The binder covers a mostly helical surface of a MazG-like family protein from an unclassified Streptomyces, where leucines, glycines and a phenylalanine lie among charged side chains. It is a 79-residue minibinder that meets this surface mainly with its first two helices.

Target sequence: MDNVWKTIGALAARFDEHDRERGVEPQESMTLQILKIGEEFGEAAQAVIGAKGTNPRKGHSHTWSDVESEVADVIVTAMVALARMRPDAPAFFAEHLREKSERFL

Starting binder: SLLEALLKIFKFQLKAEREFAEKGKNKPEAKRKLVRIAYGFIKSMLQYLSDDGDDNPELTPEEREFIEWVYEEARKMAQ

This is the structural model for those sequences.
């Protein structure tokens, strides 16, 4: 898990630098990062619908492997968002997960 | 239903995108990033929320206007 957060942190830092160089204000960067999670969700929803073949005019446009990939993209984008919000994102997330899991474990 | 849940999420995200665009009047780079994100989101979601036989989801005039604006801005950026 620590290597994953190190990679996410590197991505977050690169995105912060890129936005700063292009004149995107920090508040705008944060809002756009959250909206990017929405875009990734849309791609996951598209993949689920395509894998089920629910739209009879389109058939099976996707596989369940595509769904797994899109879910992974949602996770990455959300982790980047948290890392851009706080330098202690790994510790913050671990504590949040522990609190949430108390109802099940 | 799945389609009902997707429509609700679509409208929440669309509202947030529209509000961001309204606040960013003199911020061309932030606007370009918003348009790319919104275009991708709208394209992904609208493709499955509308019936190809013109049974489009119920959209307000403001929602339609924003979607049209996003598509026009995306077209300009492709030139």
């Amino acid at each position: 898990m620590d290597n994953v957060w190190k990679t996410i942190g590197a991505l977050a830092a690169r995105f912060d630098e890129h936005d700063r160089e292009r004149g995107v204000e920090p508040q705008e960067s944060m809002t756009l990062q959250i909206l990017k999670i929405g875009e990734e969700f849309g791609e996951a929803a598209q993949a689920v619908i395509g894998a089920k073949g629910t739209n009879p005019r389109k058939g099976h446009s996707h596989t369940w492997s595509d769904v797994e990939s899109e879910v992974a993209d949602v996770i990455v984008t959300a982790m980047v968002a948290l890392a851009r919000m706080r330098p202690d994102a790994p510790a913050f997330f671990a504590e949040h997960l522990r609190e949430k899991s108390e109802r099940f474990l | 239903s799945l389609l009902e849940a997707l429509l609700k999420i679509f409208k929440f995200q669309l509202k947030a995108e529209r509000e961001f665009a309204e606040k960013g009047k003199n911020k061309p780079e932030a606007k370009r990033k918003l348009v790319r994100i919104a275009y991708g989101f709208i394209k992904s979601m609208l493709q499955y929320l509308s019936d190809d036989g013109d049974d489009n989801p119920e959209l307000t005039p403001e929602e339609r206007e924003f979607i049209e604006w996003v598509y026009e801005e995306a077209r300009k950026m492709a030139q």

All structures and binding effects described here are computed predictions, not measurements. Each variant makes swaps in the baseline, the best binder so far.

## Variant 1: Q13I and G40Q

Q: Binder Q13, in helix 1, hydrogen-bonds to the backbone of target L35 and rests against L35 and G38. Binder G40, in helix 2, grazes target E39. Which way do Q13I and G40Q together shift affinity?

A: Downward; predicted affinity drops. No reliable pose emerges. Isoleucine cannot make that hydrogen bond and glutamine may crowd the interface, but neither swap is tested alone.

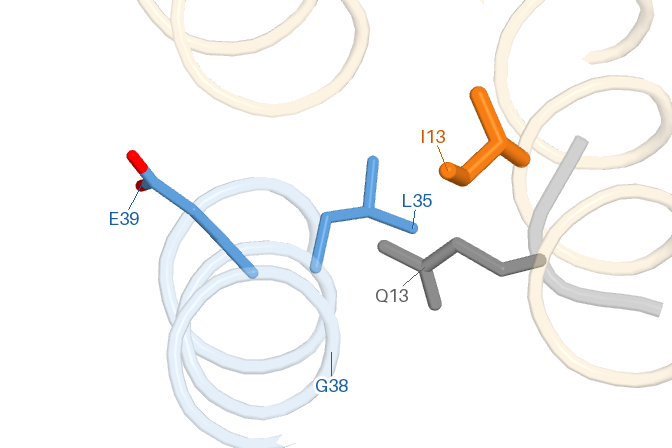
Q13I overlaid on the baseline pose, with the old side chain gray, the new one orange and target L35, G38 and E39 blue. Only one of the repeated predictions is pictured each time, with dashes for its possible hydrogen bonds; the text goes by what most predictions agree on, which may be fewer bonds.

## Variant 2: I9S and A30L

Q: Binder I9, in helix 1, leans on target F41, while A30, in helix 2, skims target V24, E28 and L32. Is I9S with A30L favourable or unfavourable for binding?

A: Neither; the prediction looks neutral, so the baseline stays. S9 has no lasting contact, L30 meets target V24 and E28, and binder L34 leaves target L32. Gains and losses may cancel.

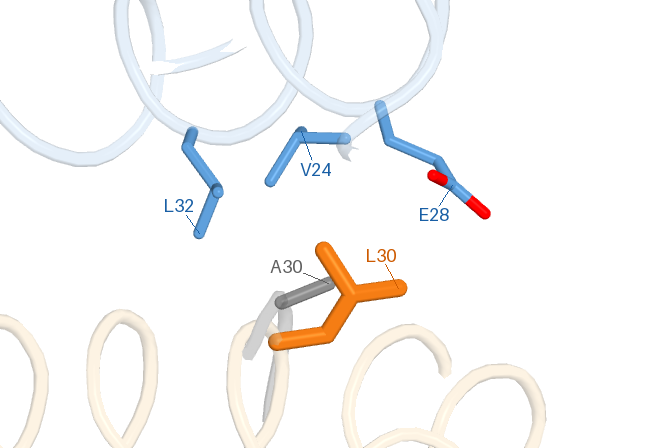
A30L beside target V24, E28 and L32.

## Variant 3: F20N

Q: Binder F20, in helix 1, lies against target E28, T31 and L32. May I ask whether F20N is bad news for binding?

A: Yes, the prediction is bad news. The binder's placement becomes uncertain, probably because a small polar amide cannot cover the surface that the ring does.

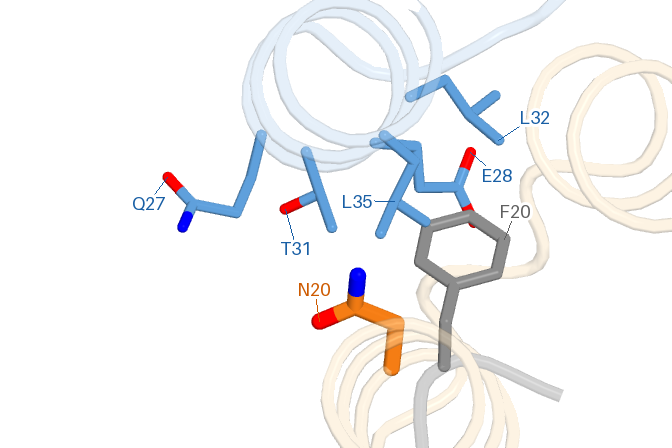
F20N overlaid on the baseline pose, near target E28, T31 and L32.

## Variant 4: F20I

Q: F20I puts an aliphatic side chain where the ring meets target E28, T31 and L32. Which way does affinity move?

A: Downward; it is expected to drop. No pose is dependable. Hydrophobicity alone seems insufficient, suggesting that the ring's size and flat shape matter.

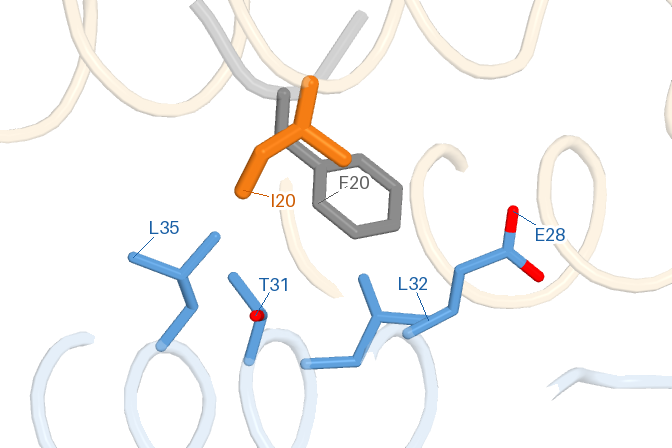
F20I beside target E28, T31, L32 and L35.

## Variant 5: A30K

Q: Binder A30 only brushes target V24, E28 and L32. Is A30K favourable or unfavourable for binding?

A: Unfavourable, as modelled. Lysine could in principle pair with target E28, but with no trustworthy pose, contacts cannot explain the result.

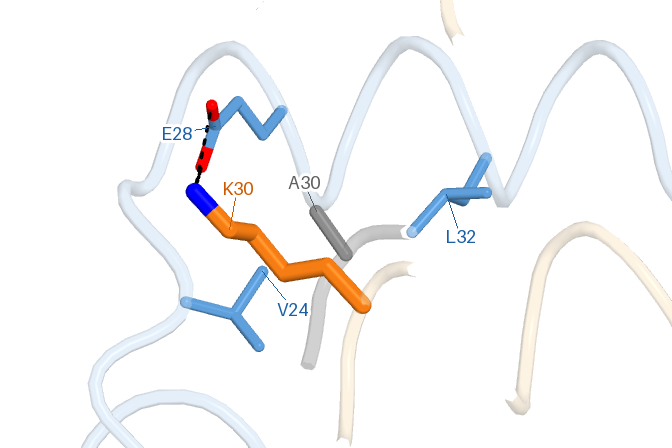
A30K beside target V24, E28 and L32.

## Variant 6: Y48A

Q: Binder Y48, in helix 2, rests on target I49. Is Y48A bad news for binding?

A: No, the prediction is good news, and Y48A enters the baseline. A48 sits against target Q46. Binder L6 and D52 stop packing against target F41 and R57 respectively, and binder Q47 loses its hydrogen bond to target Q46. These losses do not explain the gain; perhaps tyrosine is too bulky for the helix to settle well.

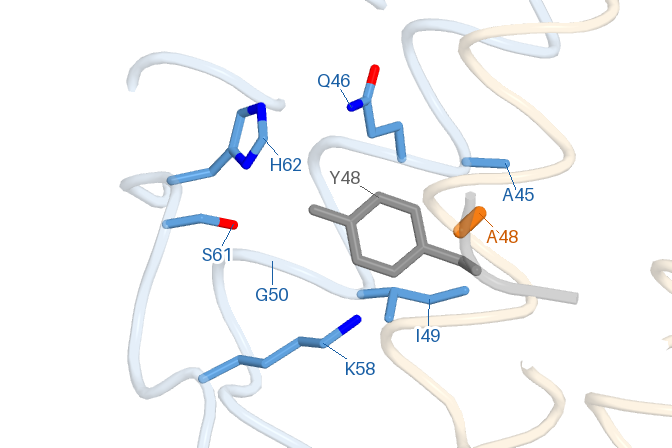
Y48A with target A45, Q46, I49 and K58.

## Variant 7: F20E

Q: Binder F20 still covers target E28, T31 and L32. In which direction does F20E shift affinity?

A: Sharply downward, by prediction. The binder finds no convincing placement. Glutamate probably both sacrifices the ring's packing and repels target E28.

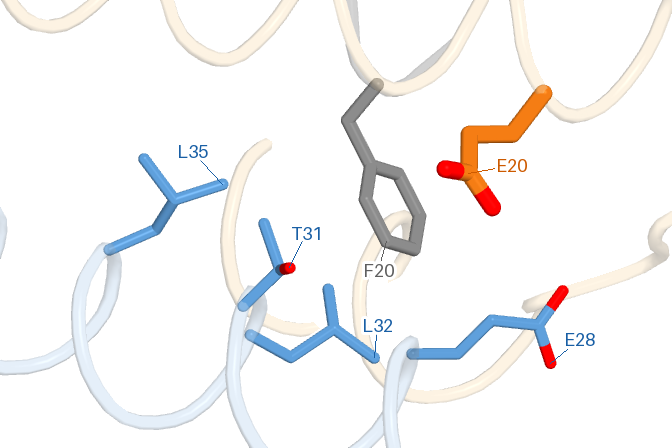
F20E overlaid on the baseline pose, near target E28, T31, L32 and L35.

## Variant 8: E17I

Q: Binder E17, in helix 1, touches target L35. Is E17I favourable or unfavourable?

A: Unfavourable for predicted binding. I17 keeps the contact, and binder F20 now reaches target L35 too, so the contacts leave the decline unexplained.

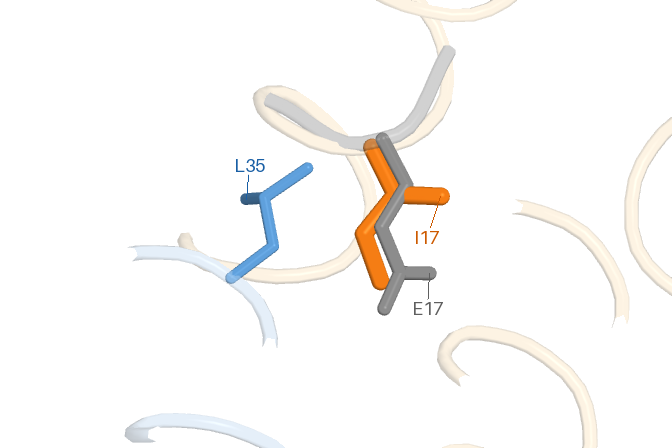
E17I beside target L35.

## Variant 9: L6I and Q47V

Q: Binder L6, in helix 1, grazes target A45 and I49, while Q47, in helix 2, lies against target Q46. Is L6I with Q47V bad news for binding?

A: No, the prediction is neither good nor bad, and neither swap is kept. I6 brushes target I49, and V47 holds target Q46, which binder A48 lets go. Both replacements seem to do much the same job as before.

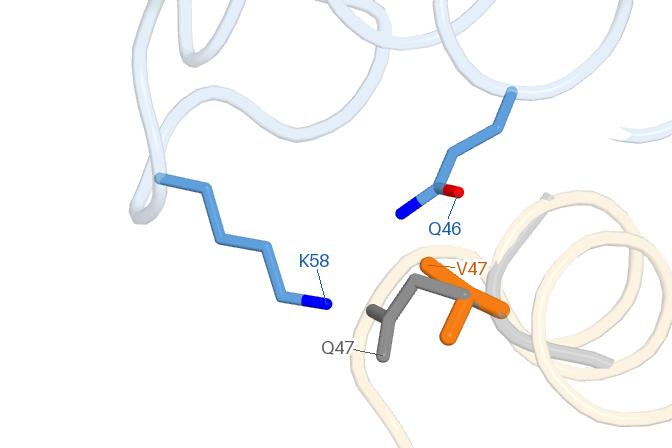
Q47V beside target Q46 and K58.

## Variant 10: S44G

Q: Binder S44, in helix 2, nestles against target G42, E43 and Q46 and hydrogen-bonds to that glutamine. Which way does S44G shift affinity?

A: Downward; computed affinity falls steeply. G44 only skims target G42 and Q46, although binder A48 gains target A45. Losing serine's hydrogen bond and snug fit is the likely cause, and glycine may also loosen the helix.

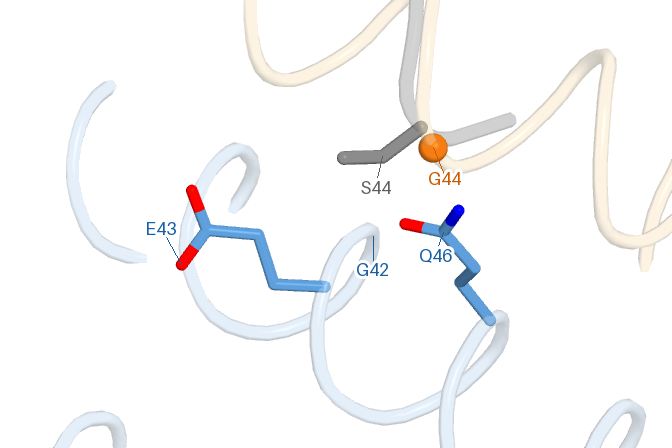
S44G beside target G42, E43 and Q46.

## Variant 11: L6A

Q: Binder L6 makes only light contact with target A45 and I49. Is L6A favourable or unfavourable for binding?

A: Unfavourable, the prediction says. A6 keeps no consistent hold on the target. Even this marginal position may need the reach of a larger hydrophobic side chain.

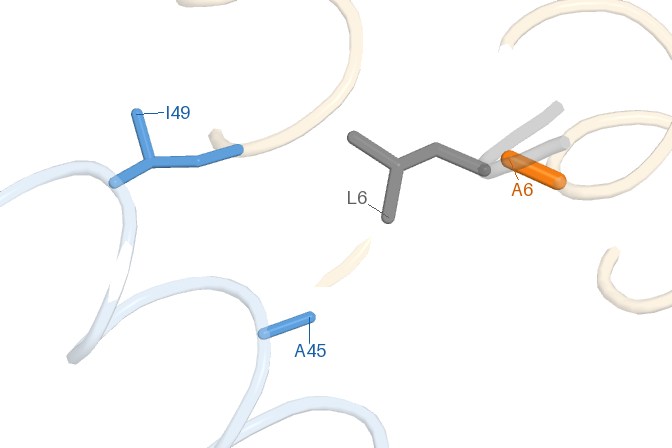
L6A with target A45 and I49.

## Variant 12: K33Q and D52L

Q: In helix 2, binder K33 forms a salt bridge with target D19 and touches L32, while binder D52 grazes target I49 and T54. May I ask whether K33Q with D52L is bad news for binding?

A: No, it is predicted to be good news, and both join the baseline. Q33 hydrogen-bonds to target D19 and still touches L32, while L52 settles on target I49. Binder L6 regains target F41, binder E29 gains target H18 and V24, and binder A48 leaves target Q46. Added nonpolar packing with a preserved polar link may explain it, though neither swap can be credited alone.

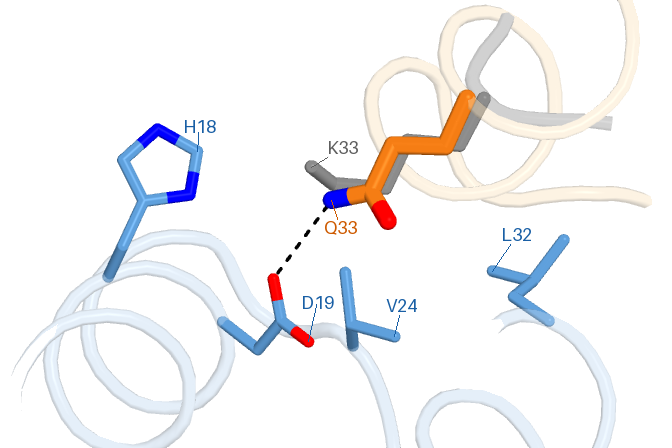
K33Q with target H18, D19, V24 and L32.

## Variant 13: I9V

Q: Binder I9 leans on target F41. In which direction does I9V shift affinity?

A: Neither; modelled affinity is about the same, and I9 stays. V9 still reaches the ring, so the extra carbon appears dispensable.

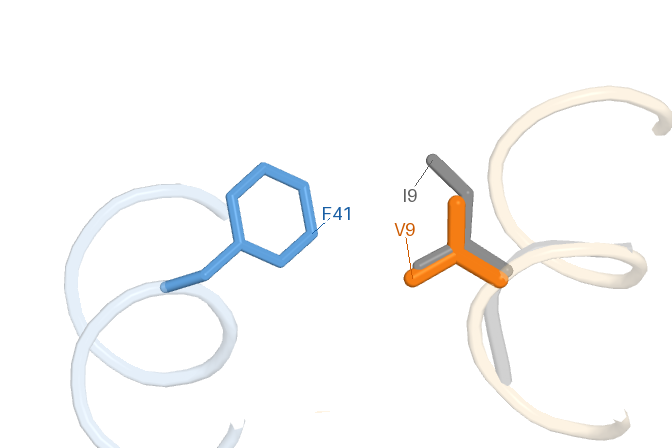
I9V beside target F41.

## Variant 14: F20D

Q: F20D puts a short acid where the ring covers target E28, T31 and L32. Is that favourable or unfavourable?

A: Strongly unfavourable for predicted binding. D20 lies near the like charge of target E28, and the interface rearranges. Binder L6 and I9 leave target F41, and binder Q13 loses its hydrogen bond. Instead, binder L2, F10 and R36 meet target F41, L35 and E39 respectively. Repulsion and lost packing probably drive the shift.

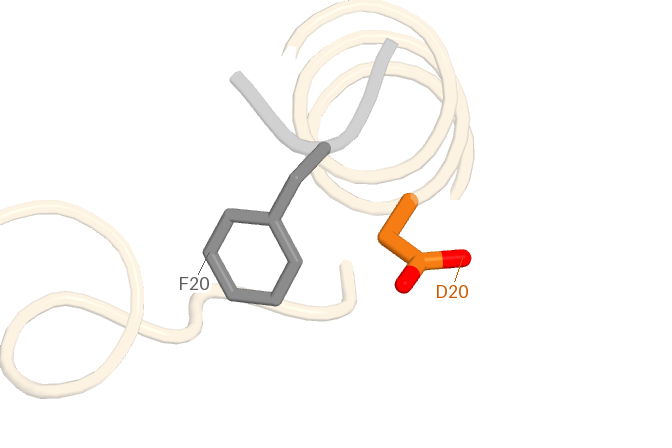
F20D, with the baseline binder overlaid on the new pose.

## Variant 15: F41Y and D51A

Q: Binder F41, in helix 2, lies over target G38 and E39. Binder D51 touches target I49 and forms a salt bridge with K58. Is F41Y with D51A bad news for binding?

A: Yes, it is expected to be. Y41 keeps the ring's contacts, and A51 makes a backbone-to-backbone hydrogen bond with target N55. Binder Q13 gains packing on target L35 and binder Q47 a hydrogen bond to target Q46, while binder L6 and E29 leave target F41 and H18 respectively. The lost salt bridge or the added hydroxyl could be responsible.

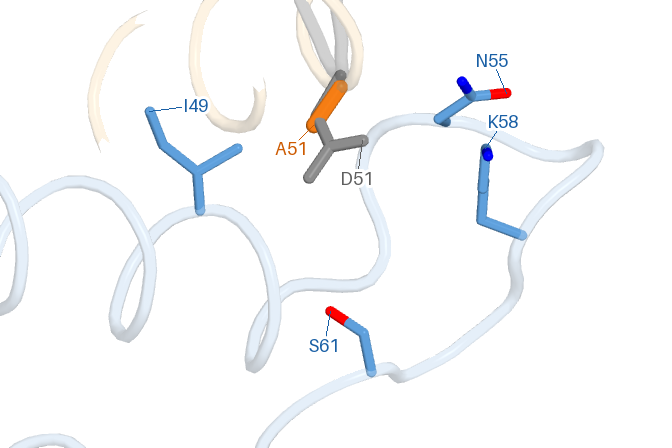
D51A with target I49, N55, K58 and S61.

## Variant 16: G24V

Q: Binder G24, in helix 1, has no stable contact with the target. Which way does G24V shift affinity?

A: Upward; predicted affinity rises, and the swap is kept. The valine rests on target E28. Binder Q13 gains packing on target L35, binder E29 trades packing for a hydrogen bond with target H18, and binder L34 leaves target L32. Valine plausibly adds contact surface while making the helix less flexible.

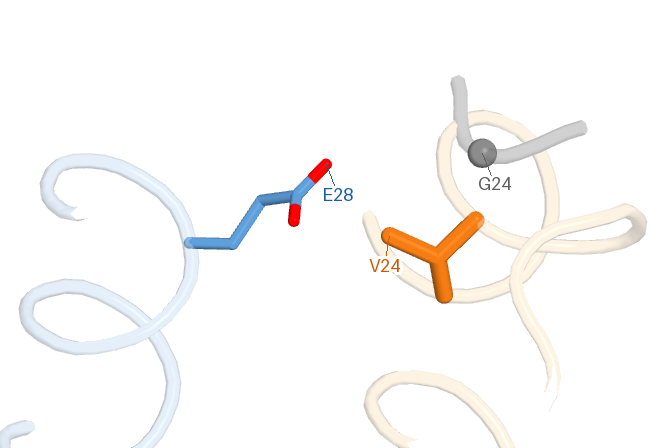
G24V beside target E28.

## Variant 17: I37Y and S50T

Q: Binder I37, in helix 2, sits against target L32, L35 and K36, and binder S50 hydrogen-bonds to target K58. Is I37Y with S50T favourable or unfavourable for binding?

A: Neither; the prediction looks neutral, and the baseline stays. Y37 keeps target L32 and K36 but not L35. T50 merely brushes target N55, which binder D51 now touches and hydrogen-bonds to. The new contacts may offset those lost.

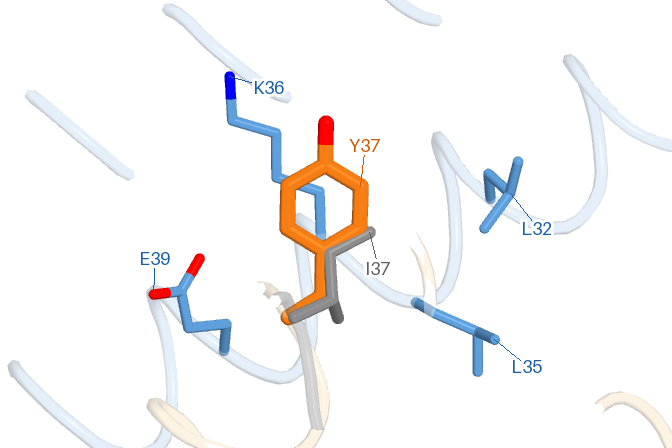
I37Y with target L32, L35, K36 and E39.

## What this target wants

The best design carries G24V, K33Q, Y48A and D52L. It has a confidently modelled interface and is predicted to bind far better than the start.

Final binder: SLLEALLKIFKFQLKAEREFAEKVKNKPEAKRQLVRIAYGFIKSMLQALSDLGDDNPELTPEEREFIEWVYEEARKMAQ

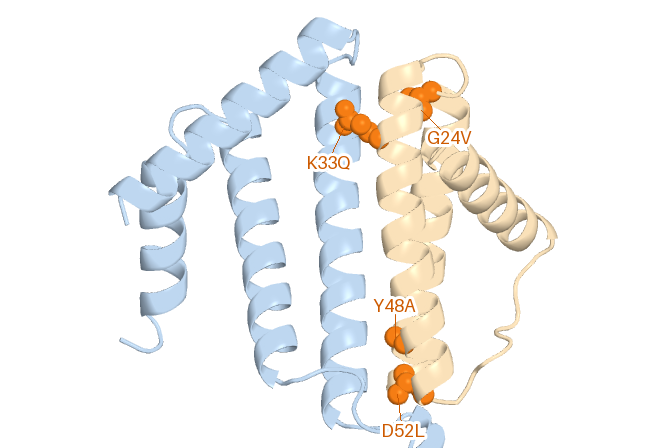
The final complex, with the target pale blue, the binder pale orange and side chains that differ from the start as orange spheres.

The predictions most clearly favour phenylalanine at binder position 20, covering target E28, T31 and L32, and serine at 44, fitting against target G42 and hydrogen-bonding to Q46. Between them, binder Q13 bonds to the target backbone, while binder I37 and F41 cover the stretch from target L32 to E39, though none of these is tested alone.

Around this core, the predictions favour aliphatic side chains at binder positions 6 and 9 against target F41, valine at 24 against target E28, and alanine over tyrosine at 48. Glutamine at 33 and leucine at 52 are favoured as a pair, facing target D19 and I49 respectively.

They argue against replacing binder F20, above all with an acid, and against glycine at 44, alanine at 6, lysine at 30 and isoleucine at 17. Q13I with G40Q and F41Y with D51A are also disfavoured.